# Antibody substitutions against a Triticinae WLM domain

The surface this antibody Fv covers combines helices, short strands and loops, with histidines and hydrophobic side chains lying near charged ones. It belongs to a WLM domain-containing protein from Triticinae, and the sequence may be just one domain of that protein.

Target: MEVGDLHKVWEIRALKRKPEEPAARALLNRVAKQVQPIMRRRKWRVKVLSEFSPKNPRLLGLNVNRGVEVKLRLRRDGRDLDFIPYEEVLDTMLHELAHNARGPHDAQFYKLWDELRKTELIL

Starting design: VH: QVQLVQSGAEVKKPGSSVKVSCKAFGGSIIGYAVSWVRQAPGQGLEWMGRIYPAFGRANYAQKFQGRVTLIADKSTNTAYMELSSLRSEDTAVYYCAGGPAYDAPDESDIWGQGTMVTVSS VL: DIQMTQSPSSLSASVGDRVTITCRASQGINDNLAWYQQKPEKAPKSLIYAASNLESGVPSRFSGSGSGTDFTLTISSLQPEDFATYYCQQDYGDLETFGGGTKVEIK

Every structure and binding effect here is a computational prediction, and none has been measured. Numbering runs sequentially along each chain. Antibody residues are labelled heavy-chain or light-chain, and each design is compared with the best so far, called the working design.

1. Q: What's the predicted effect of heavy-chain P100W with light-chain A50Q on binding? A: Strongly negative. Originally, heavy-chain P100 grazes target R58 and L59, while light-chain A50 rests against target K55. With both enlarged, no reliable complex emerges. Crowding is plausible, but neither substitution can be singled out.

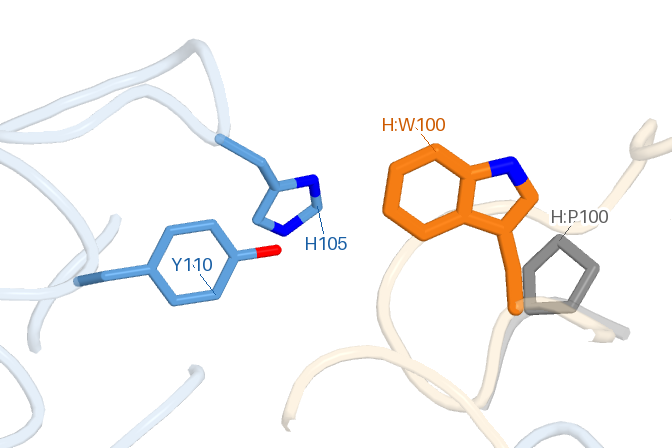
Heavy-chain P100W, with the old side chain in gray, the new one in orange, and target H105 and Y110 in blue. Only one of the repeated predictions is pictured each time, with dashes for its possible hydrogen bonds; only those that persist from model to model count as bonds in the text.

2. Q: Is binding gained or reduced with heavy-chain F55V, P100E and Y102K? A: Sharply reduced, by prediction. Heavy-chain F55 normally lies against target L60 and E88, and heavy-chain Y102 nestles among target L60, T92, H95 and W113. The variant has no dependable pose. Removing both rings may cost hydrophobic contact, though the new glutamate could also contribute.

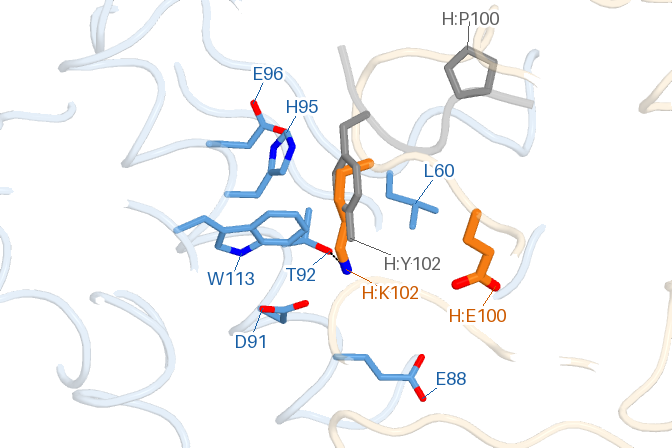
Heavy-chain Y102K and P100E with target L60, T92, H95, E96 and W113.

3. Q: Judge heavy-chain A101V and Y102F with light-chain D94Y: does predicted binding drop? A: Yes, steeply. In the working design, heavy-chain A101 makes a backbone hydrogen bond with target L60, right beside the heavy-chain Y102 ring, and light-chain D94 forms a salt bridge with target R76. Tyrosine cannot supply that charge, but without a credible pose the cause stays open.

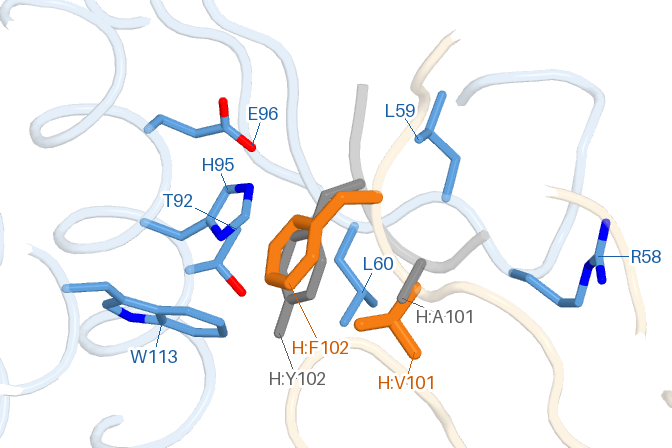
Heavy-chain Y102F and A101V with target R58, L59, L60, H95 and W113.

4. Q: How does heavy-chain R57H affect modelled binding? A: Very negatively. The arginine forms a salt bridge with target E88, despite sitting near the positive target R76. Histidine yields no convincing complex. Shorter and mostly uncharged, it probably cannot replace that bridge.

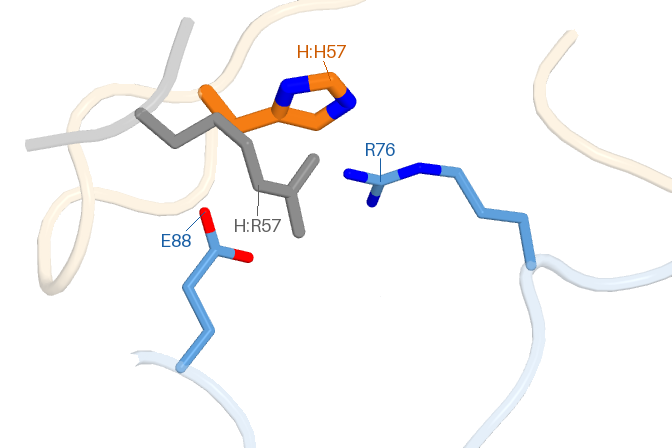
Heavy-chain R57H with target R76 and E88.

5. Q: Is predicted binding gained or reduced with heavy-chain F55R and D109I plus light-chain L95F? A: Neither; it's about the same. Heavy-chain R55 leaves target L60, lies along E87, E88 and D91, and forms a salt bridge with D91, though near the like-charged R117. Heavy-chain I109 loses the aspartate's bridge to target R58, and light-chain position 95 still only brushes target R79. Gains and losses may cancel, and the working design stays.

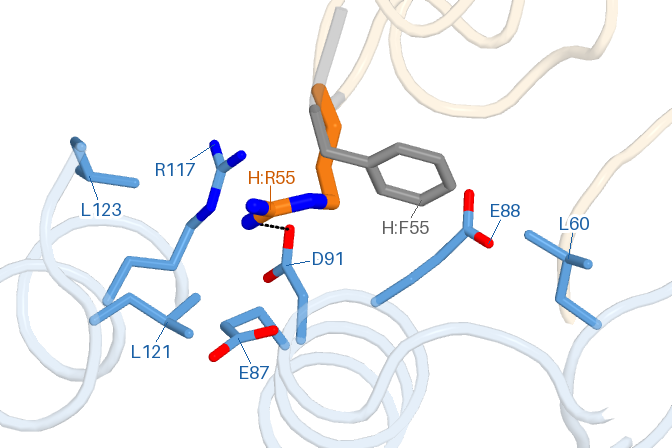
Heavy-chain F55R with target L60, E87, E88, D91 and R117.

6. Q: Judge the heavy-chain P100R variant: does binding drop? A: Yes, the prediction falls a long way. Proline skims target R58 and L59, and arginine adds only glancing contact with N56 and H105. Heavy-chain D103 stops leaning on target H105, while target R58 gains a salt bridge to light-chain E96 but also a like-charged neighbor, heavy-chain R50. These mixed shifts don't explain so large a loss.

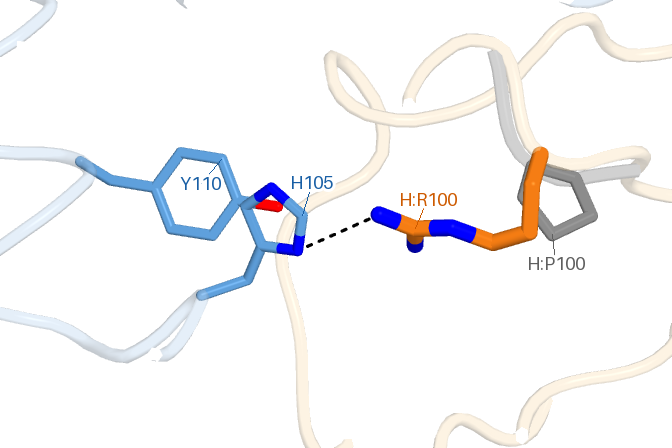
Heavy-chain P100R with target H105 and Y110.

7. Q: What do heavy-chain S28A and R57P with light-chain N30L do to computed binding? A: The effect is negative. Heavy-chain position 28 still touches target Y110, and light-chain position 30 has no steady contact either way. Heavy-chain P57 gives up the salt bridge to target E88, while heavy-chain F55 slips off target L60 and heavy-chain A33 off target R58. Given design 4, the missing bridge is the likeliest culprit.

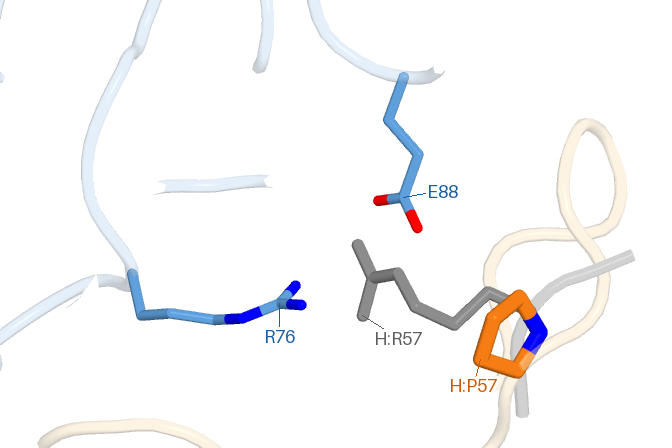
Heavy-chain R57P with target R76 and E88.

8. Q: Is binding gained or reduced with heavy-chain G31E and P105E? A: Gained, in the prediction. Where glycine hardly reaches target Y110, heavy-chain E31 hydrogen-bonds to Y110 and H95 and rests against H105. Heavy-chain E105 lies across target L59 and L62, where proline only skimmed N56 and L59. Heavy-chain D103 gives up its hydrogen bond to target H95. Glutamate offers both reach and hydrogen-bond acceptors, which may explain the shared gain. Both substitutions enter the working design.

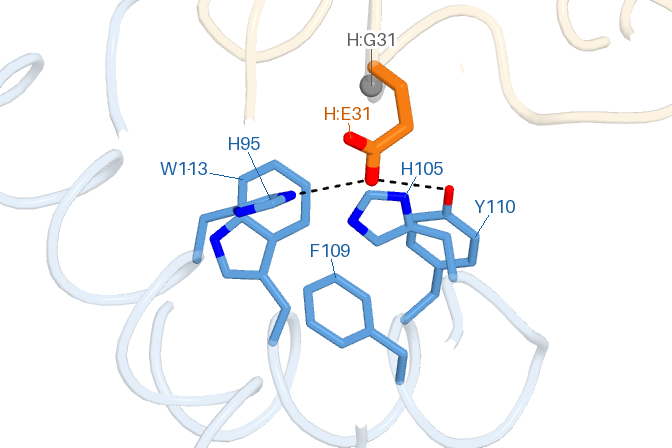
Heavy-chain G31E with target H95, H105, F109, Y110 and W113.

9. Q: Judge heavy-chain F55L with Y102F: does predicted binding drop? A: Yes, it drops. Heavy-chain F102 keeps the tyrosine's contacts with target L60, T92, H95 and W113. Heavy-chain L55 retains target E88 and picks up D91, but loses L60. That trades a hydrophobic partner for a charged one, probably a poor exchange for leucine.

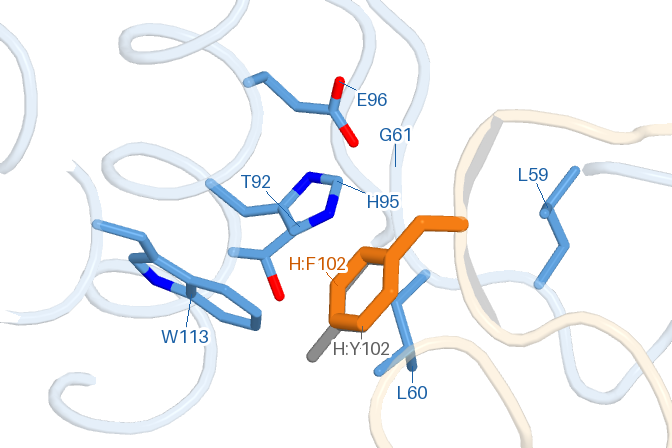
Heavy-chain Y102F with target L60, T92, H95 and W113.

10. Q: What's the expected effect on binding of heavy-chain F55H with light-chain D91N and D94R? A: Negative. Heavy-chain H55 keeps target E88 but loses L60, and light-chain N91 stays against target P57. Reversing the charge at light-chain position 94 removes salt bridges to target R76 and R79, and light-chain Y92 and G93 lose hydrogen bonds to the backbone of target G78 and D77. Repulsion may loosen this loop, though no substitution is isolated.

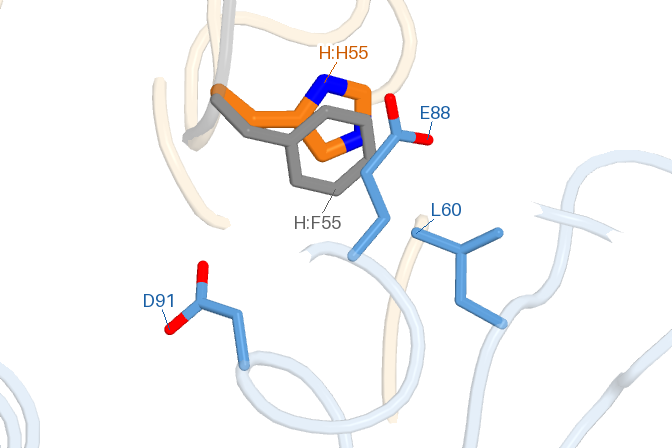
Heavy-chain F55H with target L60, E88 and D91.

11. Q: Is modelled binding gained or reduced with heavy-chain Y102F alone? A: Gained. The ring keeps the same target neighbors, L60, T92, H95 and W113, so this partly hydrophobic pocket may simply prefer it without a hydroxyl. Heavy-chain F55 adds contact with target D91, and light-chain Y49 with target K55. The substitution is carried forward, and it points to heavy-chain F55L as the liability in design 9.

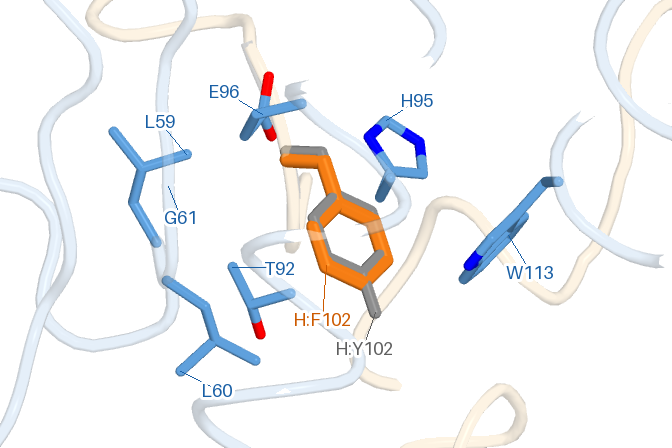
Heavy-chain Y102F with target L59, L60, T92, H95 and W113.

12. Q: Judge the light-chain N53S variant: does predicted binding drop? A: No, it holds roughly steady. Asparagine rests against target K55, which the shorter serine scarcely reaches. That contact seems to matter little, and the working design is unchanged.

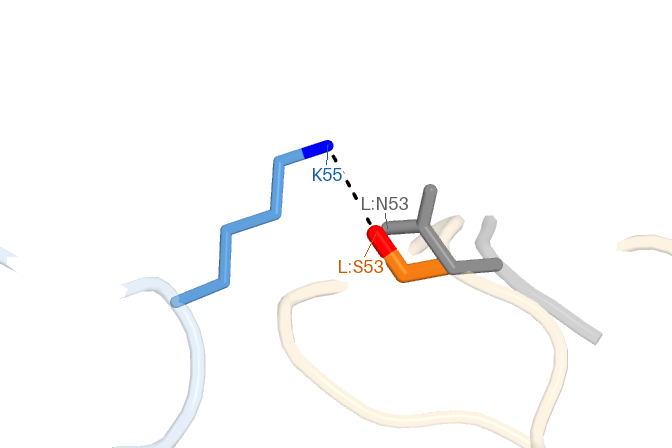
Light-chain N53S with target K55.

13. Q: What's the computed effect of heavy-chain D103L on binding? A: Severely negative. The aspartate hydrogen-bonds to target H99 and H105, and its backbone pairs with target G61. With leucine, the antibody has no trustworthy placement. Leucine would remove the like-charge encounter with target E96, but its side chain cannot hydrogen-bond to histidines, which probably matters far more.

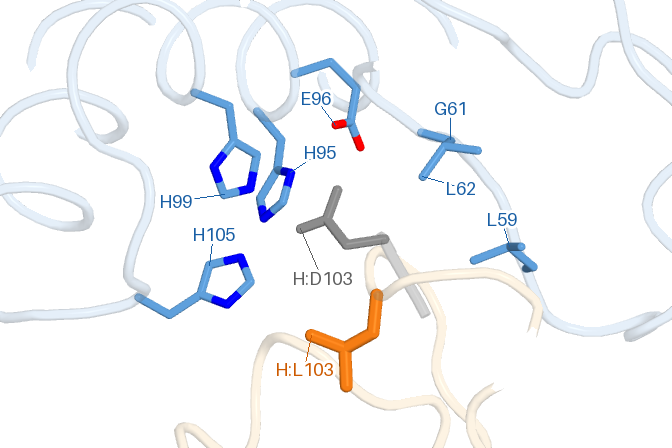
Heavy-chain D103L with target G61, H95, E96, H99 and H105.

14. Q: Is binding gained or reduced with heavy-chain A54I and P100R plus light-chain G93R? A: Gained, as modelled. Heavy-chain I54 presses against target W113, replacing alanine's backbone hydrogen bond to target R117. Light-chain R93 still hydrogen-bonds to target D77, adds a bond to the G78 backbone, and lies along G78 and R79 despite the latter's positive charge. Heavy-chain E31 gains a hydrogen bond to target H105, and light-chain N32 one to target D77. Heavy-chain R100 makes only glancing contacts and fared badly in design 6, so its partners or the altered background may be compensating. All three join the working design.

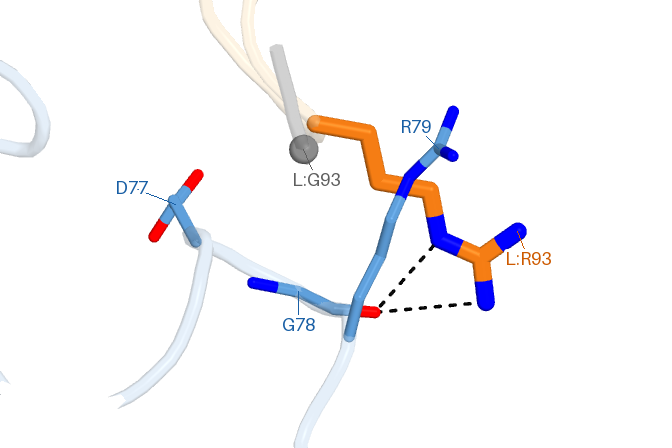
Light-chain G93R with target D77, G78 and R79.

15. Q: Judge the heavy-chain G99A variant: does binding drop? A: Yes, it is predicted to drop. Alanine settles against target R58, which glycine only brushes. Light-chain E96 also gains a salt bridge to R58, and heavy-chain R57 regains close contact with target E88. These additions don't explain the loss; perhaps the loop needs glycine's backbone freedom.

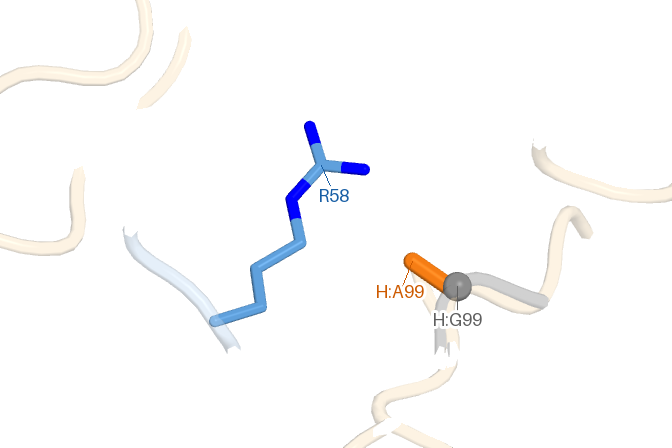
Heavy-chain G99A with target R58.

## What this target wants

The best overall is design 14, carrying heavy-chain G31E, A54I, P100R, Y102F and P105E with light-chain G93R. Its interface is confidently modelled, and its predicted binding is far better than the starting design's.

Final design: VH: QVQLVQSGAEVKKPGSSVKVSCKAFGGSIIEYAVSWVRQAPGQGLEWMGRIYPIFGRANYAQKFQGRVTLIADKSTNTAYMELSSLRSEDTAVYYCAGGRAFDAEDESDIWGQGTMVTVSS VL: DIQMTQSPSSLSASVGDRVTITCRASQGINDNLAWYQQKPEKAPKSLIYAASNLESGVPSRFSGSGSGTDFTLTISSLQPEDFATYYCQQDYRDLETFGGGTKVEIK

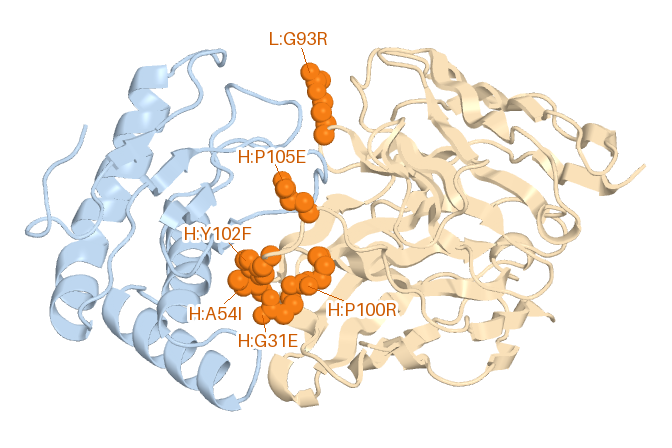
The final complex, with the target in pale blue, the antibody in pale orange and the side chains changed from the start as orange spheres.

At the center, the predictions favor acidic side chains facing the target's histidines: heavy-chain D103 for H99 and H105 and, on evidence from a paired substitution, heavy-chain E31 for H95, H105 and Y110. Heavy-chain position 102 does best with phenylalanine against target L60, T92 and H95, beside the backbone hydrogen bonds from heavy-chain A101 and D103 to target L60 and G61.

Around that center, they favor keeping heavy-chain F55 against target L60 and heavy-chain R57 bridged to target E88. Hydrophobic bulk at heavy-chain position 54 against target W113, a long side chain at heavy-chain 105 across target L59 and L62, and light-chain R93 along the target's D77–R79 loop all look useful, though each is seen only in combination.

The predictions argue against leucine at heavy-chain 103 or 55, losing the arginine at heavy-chain 57, and even a small enlargement of heavy-chain G99. Replacing light-chain D94 appears only in designs that fare worse, and arginine at heavy-chain 100 seems to depend on the substitutions around it.